The surface covered by this nanobody is a stretch of β-sheet and its adjoining loops on a heavy-metal-associated domain-containing protein from Micromonosporaceae. Histidines and arginines lie there beside acidic and aliphatic side chains. All structures and binding outcomes here are computed, and none has been measured.

Target sequence: MHEAVTYHLIVSGLSGVLDAVSVNDTLQGLPGVHHAHTSARTGRCVVDADPTTCDPQQLATALTIAGYPTEVEHP

Starting nanobody sequence: QVQLQESGGGLVQAGGSLRLSCAASGSSFSLYEMDWDRQAPGKQRELVATIASSGNAYYADSVKGRFTISRDNAKNTVYLQMNSLKPEDTAVYYCNATRLSPRAPEEEYWGQGTQVTVSS

The two are predicted to dock like this:
């Protein structure tokens, strides 16, 4: 039984709150993403997602392509 | 509710080392990401290092290879080992505890800061 999970990402290139909003908007347009919250200060990003349709590396890749170099944070 | 108290700051010669500590009071320390930020006179506060509840650490480019963040969950303490200090590292260093949630408001707590002064 698949339930929503929280993925953790580290995002670079944030200059302020508007960049954090842009990151959240990018993530919310991707399949399987339910909610996202990004800290402009630390670059930490938490994503509530459906693990059967959403892979955390795909999220990191999408943000990197959007101009925000991003890594998946290991557990 | 988390309360944070930094210690270990002081005056040190360039090339020297200091170890900062940040003691947390309250339960559930292991659930928080812990950070060190710094603010030099006339500059904006900047992230220095962050360590996840899992122990994964990330650093600002300006300190990579010189600074190490670590945590001891049994002691509710986070540390910043600062080696090869430069005058540019002079700042007030702040400890932060953060808990992010995609569905709930962020929890964030700050210490009062400890001064680090690096003389040439």
């Amino acid at each position: 039984m698949h339930e929503a999970v929280t993925y953790h990402l580290i995002v670079s290139g944030l200059s302020g709150v508007l960049d954090a909003v842009s990151v959240n908007d990018t993530l919310q347009g991707l399949p399987g993403v339910h909610h996202a919250h990004t800290s402009a200060r630390t670059g930490r990003c938490v994503v509530d997602a459906d693990p059967t349709t959403c892979d955390p590396q795909q999220l990191a890749t999408a943000l990197t392509i959007a101009g925000y170099p991003t890594e998946v944070e290991h557990p | 509710q988390v309360q944070l108290q930094e210690s270990g700051g002081g005056l040190v010669q360039a090339g020297g080392s200091l170890r900062l500590s940040c003691a947390a009071s309250g339960s559930s320390f292991s659930l928080y990401e812990m950070d060190w930020d710094r603010q030099a006179p006339g500059k904006q506060r900047e992230l220095v290092a962050t360590i996840a509840s899992s122990g994964n650490a990330y650093y600002a480019d300006s300190v990579k290879g010189r600074f190490t963040i670590s945590r001891d969950n049994a002691k509710n303490t986070v540390y910043l080992q600062m080696n090869s200090l430069k005058p540019e590292d002079t700042a007030v260093y702040y400890c932060n505890a953060t808990r992010l949630s995609p569905r709930a408001p962020e929890e964030e707590y700050w210490g009062q800061g400890t001064q680090v002064t690096v003389s040439s």

Residues are numbered sequentially along each chain, without an antibody scheme. In the starting model, the binder's CDR3 crosses target His35, His37, Val46 and Asp48, while CDR2 reaches target Ile10 and the C-terminal tail. CDR and framework side chains meet target Arg41, and all three CDRs touch target Arg44. Each round modifies the best design so far, called the template, and is compared with it.

Round 1 makes the swaps L100Q/R103K in CDR3. Binder Leu100 rests against target His37, Arg44 and Val46, while binder Arg103 lies on target His35 and forms a salt bridge with Asp48. For this pair, the predicted binding verdict is strongly unfavorable. The variant cannot be placed reliably on the target, so its contacts are unknown. A polar amide may be a poor substitute for leucine, but the two swaps are not separated.

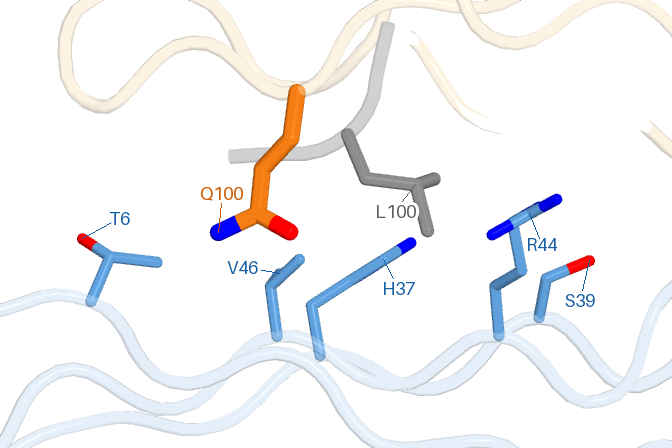
L100Q, laid onto the earlier design's pose, with the old side chain gray, the new one orange, and target His37, Arg44 and Val46 blue. Only one of the repeated predictions is pictured each time, with dashes for its possible hydrogen bonds; some don't hold up in repeat predictions, and the text doesn't count them.

Round 2 tests R103Y, replacing the arginine that meets target His35 and Asp48. The sequence containing it is predicted to bind about as tightly as the template, which is kept. The tyrosine lies against both residues and hydrogen-bonds to Asp48, while binder Glu106 loses its hydrogen bond to target His37. Ring packing and a neutral hydrogen bond apparently make up for the salt bridge.

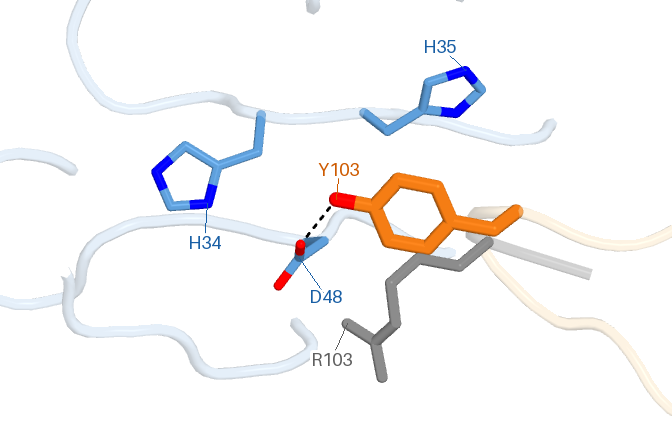
R103Y beside target His34, His35 and Asp48.

Round 3 introduces L100F at the leucine that sits on target His37, Arg44 and Val46. The swap seems to diminish predicted affinity sharply, and no dependable binding geometry emerges. Phenylalanine is hydrophobic too, which suggests that size and shape matter here and that a rigid ring does not fit.

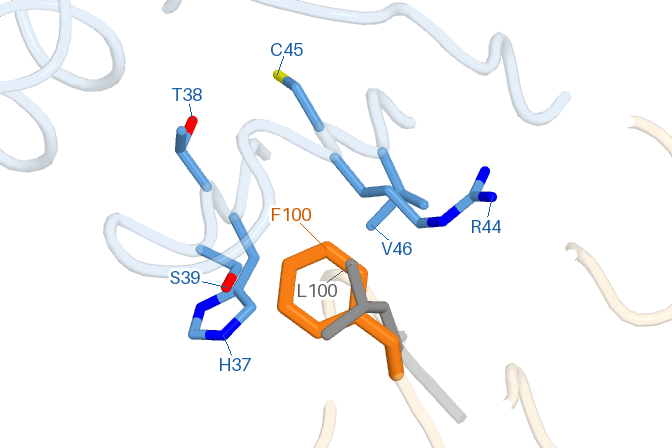
L100F with target His37, Ser39, Arg44 and Val46.

Round 4 combines N56H/E106Q. In CDR2, Asn56 hydrogen-bonds to the backbone of target His74, and in CDR3, Glu106 hydrogen-bonds to target His37. The computed verdict is unfavorable. Both bonds disappear and the new side chains only graze the target. Either loss could be responsible, and a new salt bridge between binder Glu33 and target Arg44 does not rescue the variant.

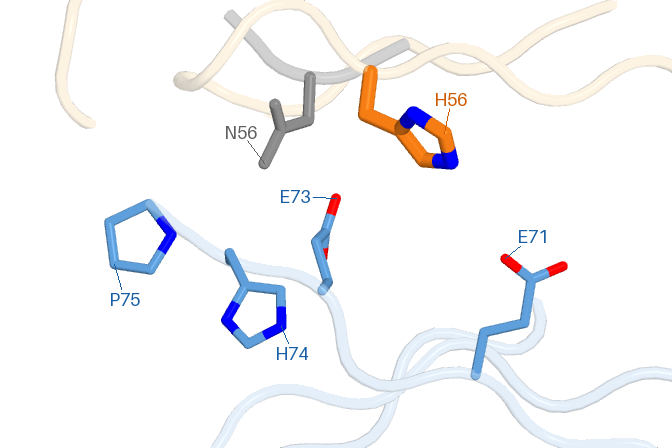
N56H near target Glu71, Glu73, His74 and Pro75.

Round 5 applies T50Q/E108K. Thr50 in CDR2 touches and hydrogen-bonds to target Arg44, and Glu108 in CDR3 forms a salt bridge with target Arg41. This sequence is predicted to bind far more loosely. Its placement is too uncertain to assign contacts. Lysine could repel Arg41 and glutamine could crowd Arg44, but the share of each is unknown.

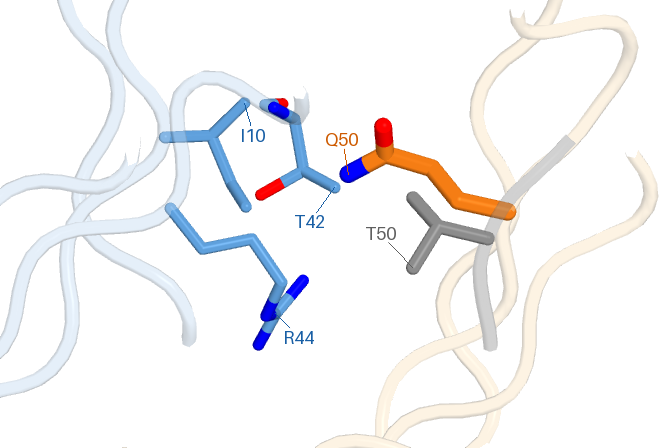
T50Q with target Ile10, Thr42 and Arg44.

Round 6 pairs E33D/R103Y. Glu33 in CDR1 leans on target Arg44 without a salt bridge, and binder Arg103 engages target His35 and Asp48. The pair seems to enhance modelled affinity and becomes the template. Binder Asp33 adds a salt bridge to Arg44, and the tyrosine repeats its round 2 contacts. Because R103Y alone is neutral, the gain probably comes from the shorter acid placing its charge better.

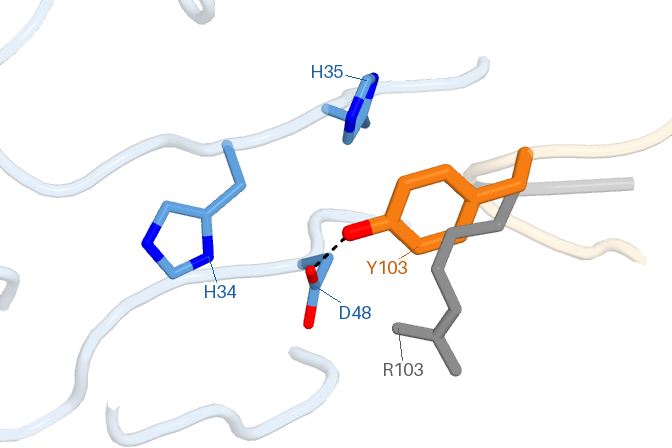
R103Y with target His34, His35 and Asp48.

Round 7 tries D33W, replacing the aspartate now paired with target Arg44. The predicted verdict on binding is unfavorable. Tryptophan spreads across target His8, Ile10, Arg44 and Glu73, but the salt bridge is gone, as is the hydrogen bond from binder Thr50 to Arg44. Broader contact appears to be worth less than polar partners for this arginine.

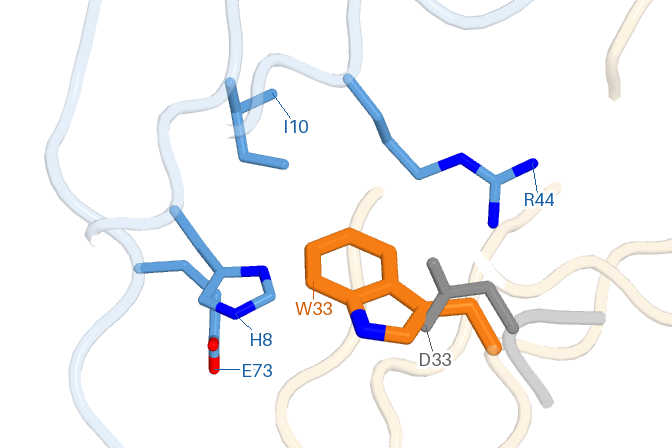
D33W among target His8, Ile10, Arg44 and Glu73.

Round 8 changes CDR2 with S53T/Y58R. Binder Ser53 has no persistent target contact, while Tyr58 lies against target Ile10 and Glu73. The resulting sequence is predicted to bind more tightly, and both swaps are carried forward. Binder Arg58 keeps the Ile10 contact and hydrogen-bonds to the backbone of target Thr42, despite the nearby positive charge of target Arg44. That bond is a plausible cause, since binder Thr53 still has no steady partner, but neither swap is tested alone.

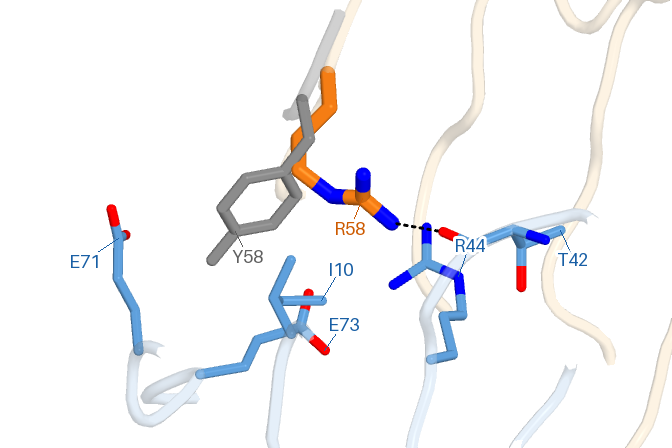
Y58R with target Ile10, Thr42, Arg44 and Glu73.

Round 9 makes R58E/P102G, altering that arginine at target Ile10 and Thr42, along with the CDR3 proline that covers target His35, Val46 and Asp48. These swaps seem to diminish computed affinity greatly. Binder Glu58 loses the backbone bond and sits near the like charge of target Glu71, while glycine hardly reaches the sheet. Binder Asp33 also loses its salt bridge, and binder Tyr103 its hydrogen bond. Repulsion, lost packing and a more flexible loop may all contribute.

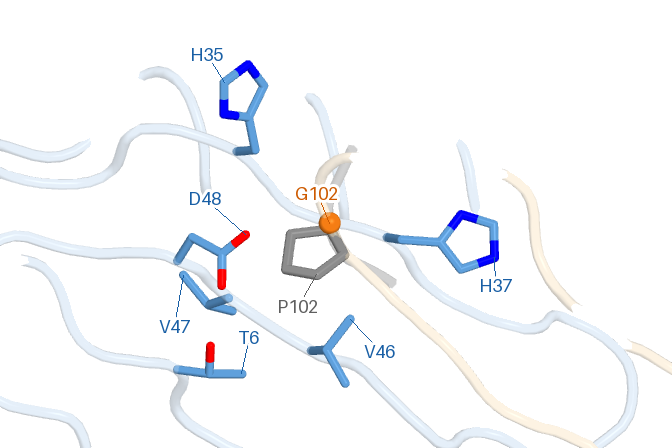
P102G over target His35, His37, Val46 and Asp48.

Round 10 introduces E106L at a CDR3 glutamate that now only brushes target His37 and Ser39. The modelled verdict is favorable, and the swap joins the template. The leucine itself scarcely meets His37. However, binder Leu100 gains contact with target His37 and Cys45, and the backbone of binder Ser101 hydrogen-bonds to His37. The benefit is likely indirect, through better seating of the loop.

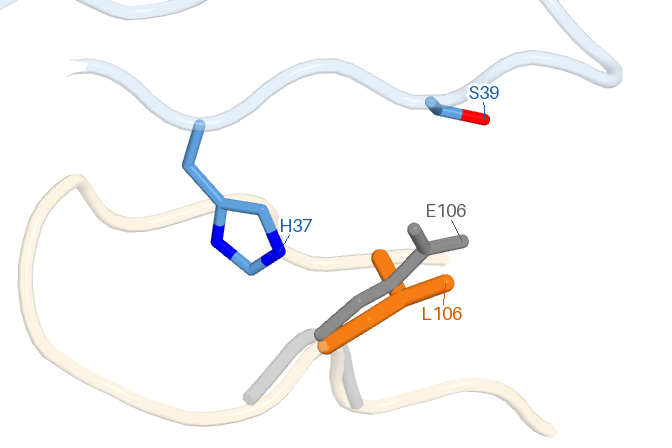
E106L near target His37 and Ser39.

Round 11 tests L100M, where the leucine now touches target His37, Arg44, Cys45 and Val46. The sequence with methionine is expected to bind more loosely. The longer side chain reaches target Thr38 and Ser39 but gives up Cys45. Together with the glutamine and phenylalanine variants, this suggests that the site prefers the compact, branched, nonpolar shape of leucine.

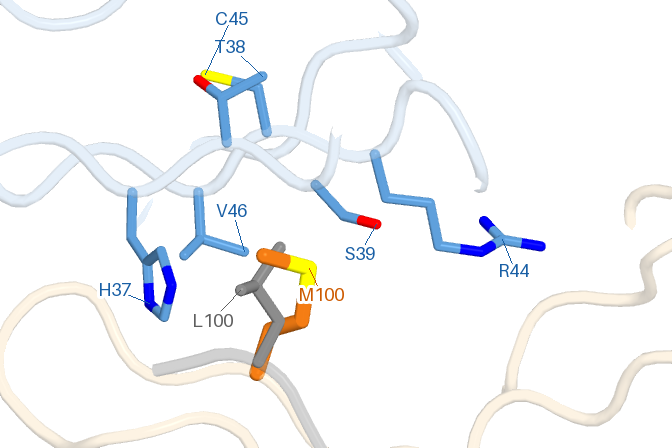
L100M with target His37, Thr38, Ser39, Arg44, Cys45 and Val46.

Round 12 applies A52V/A104V. Ala52 in CDR2 makes only glancing contact with target Arg44 and Glu73, and the backbone of Ala104 in CDR3 hydrogen-bonds to target His37. The pair seems to reduce predicted affinity severely. Binder Val52 now rests on Glu73 and binder Val104 keeps the backbone bond, so the contacts do not explain the loss.

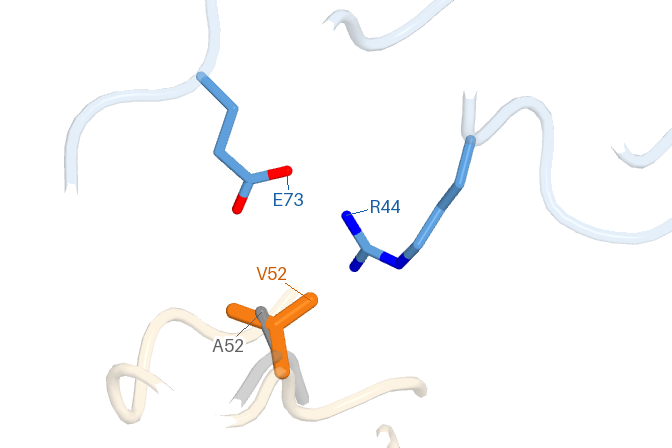
A52V beside target Arg44 and Glu73.

Round 13 makes S101V at a CDR3 serine whose backbone bonds to target His37. The computed verdict is neutral, and the template keeps serine. Valine preserves the bond, and the neighboring loop residues add contacts with target Thr6 and His35. An interaction made through the main chain presumably depends little on which of these side chains is present.

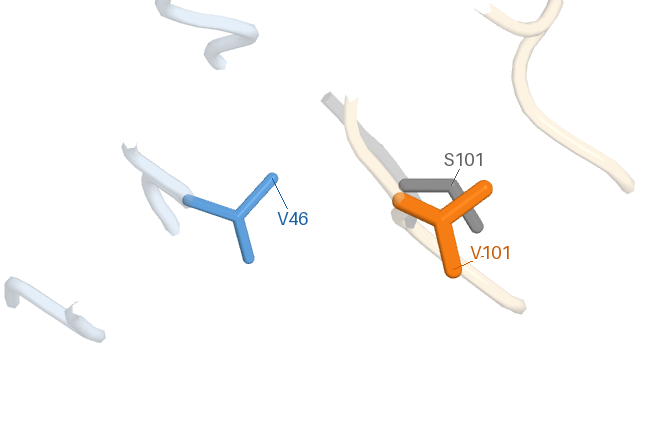
S101V near target Val46.

Round 14 tries N96I at the base of CDR3, where asparagine hydrogen-bonds to target Arg41. This sequence is predicted to bind more tightly and becomes the template. Isoleucine trades the hydrogen bond for packing against the same residue. Arg41 already has acidic partners on the binder, so a nonpolar surface along its long side chain may be more useful than another polar group.

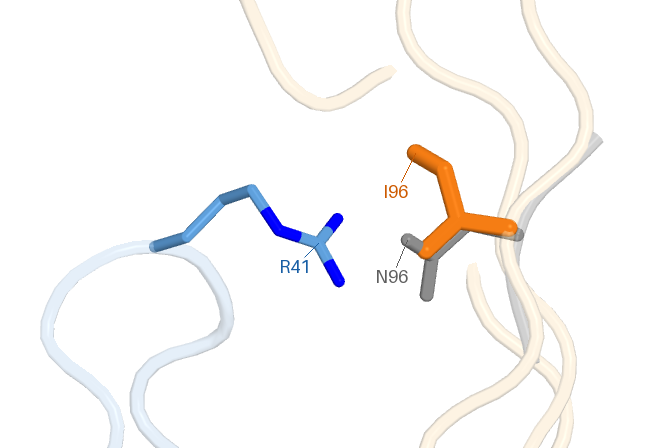
N96I beside target Arg41.

Round 15 introduces D33Q at the aspartate that forms a salt bridge with target Arg44. The swap seems to diminish modelled affinity. Glutamine stays in contact with the arginine but has no charge to pair with it. Of the residues seen at this position, the predictions favor aspartate, probably because it combines negative charge with a suitable reach.

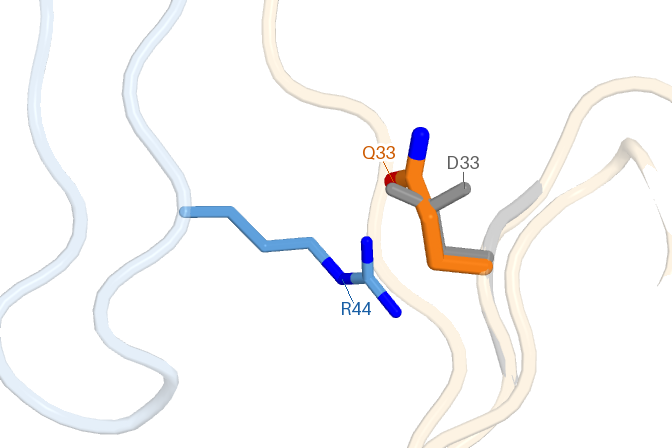
D33Q beside target Arg44.

Round 16 combines P105L/E108Q in CDR3. Binder Pro105 skims target His37, and binder Glu108 pairs with target Arg41. The predicted verdict is unfavorable. Leucine remains as peripheral as the proline, and glutamine keeps only a faint contact with Arg41. Binder Leu100 and Ser101 also lose their hold on target His37, so both the missing charge and a shifted loop could matter.

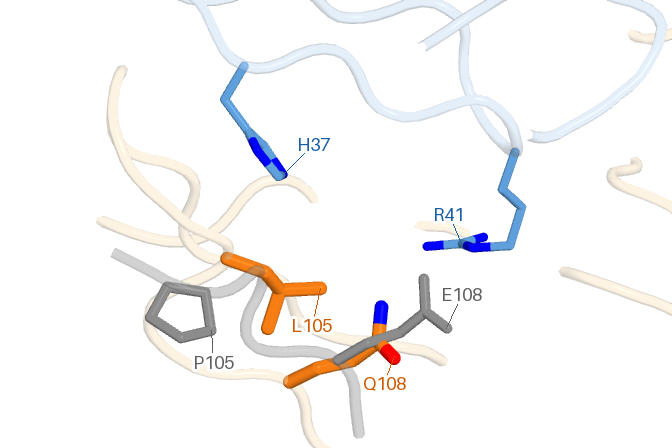
P105L/E108Q with target His37 and Arg41.

Round 17 tests E108T, changing only the glutamate that pairs with target Arg41. The sequence containing it is computed to bind more loosely. Threonine makes no lasting contact with the target, and the other contacts are unchanged. This points to the salt bridge itself as valuable, in line with the lysine and glutamine variants at this position.

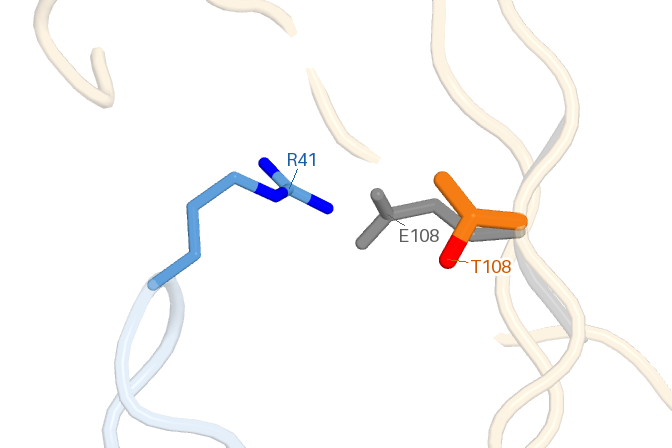
E108T near target Arg41.

Round 18 makes T98R at a CDR3 threonine that lightly touches target Arg41. The swap seems to diminish predicted affinity sharply. The new arginine presses against Arg41, bringing positive charges together, while binder Ile96 loses contact with Arg41 and binder Leu100 with target Cys45. Repulsion and crowding are the likely causes.

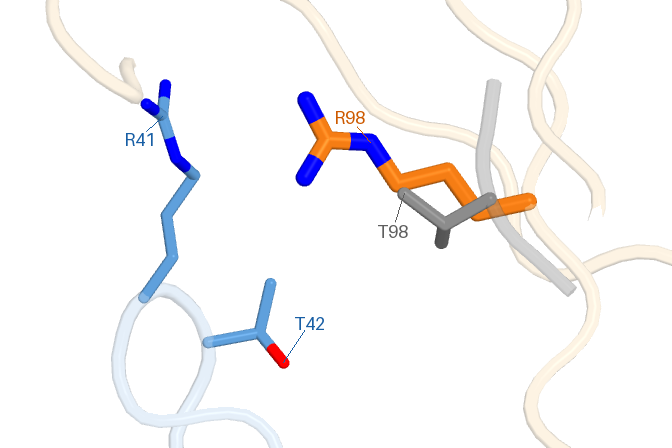
T98R with target Arg41 and Thr42.

The best design overall is the template from round 14, which carries E33D/S53T/Y58R/N96I/R103Y/E106L. It is predicted to bind far better than the starting nanobody, and its interface is modelled with confidence.

Final sequence: QVQLQESGGGLVQAGGSLRLSCAASGSSFSLYDMDWDRQAPGKQRELVATIATSGNARYADSVKGRFTISRDNAKNTVYLQMNSLKPEDTAVYYCIATRLSPYAPLEEYWGQGTQVTVSS

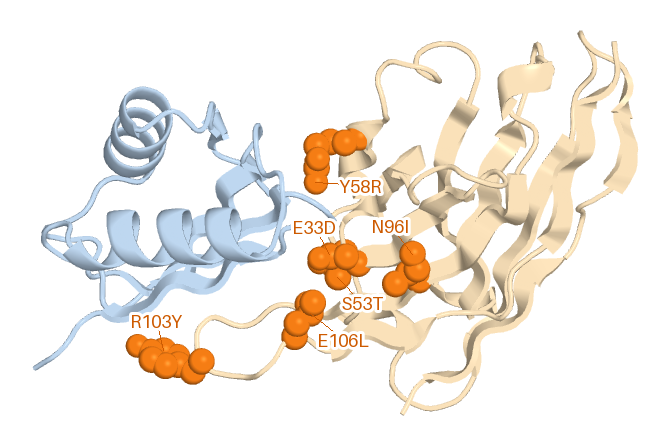
The whole final complex, with the target pale blue, the binder pale orange, and side chains that differ from the start as orange spheres.

The predictions favor a binder that gives the target's Arg41 and Arg44 well-placed acidic partners. Target Arg41 pairs with binder Asp35, Asp37 and Glu108 and is flanked by the nonpolar side chains of binder Ile96 and Trp110. Of these, only positions 96 and 108 are tested directly. Target Arg44 is best served by a short acid at binder position 33, alongside a hydrogen bond from binder Thr50.

Across the sheet, the favored binder has leucine at position 100 and a CDR3 backbone that hydrogen-bonds to target His37, apparently helped by leucine at 106. Binder position 101 accepts serine or valine, and 103 accepts arginine or tyrosine. Binder Asn56 and Arg58, which bond to the target backbone, and Pro102, which lies on the sheet, also appear useful, although that evidence comes from paired swaps.

The predictions argue against placing positive charge beside target Arg41, removing the acids at binder positions 33 and 108, replacing binder Leu100 with a longer or aromatic side chain, and enlarging binder Ala52 and Ala104 together.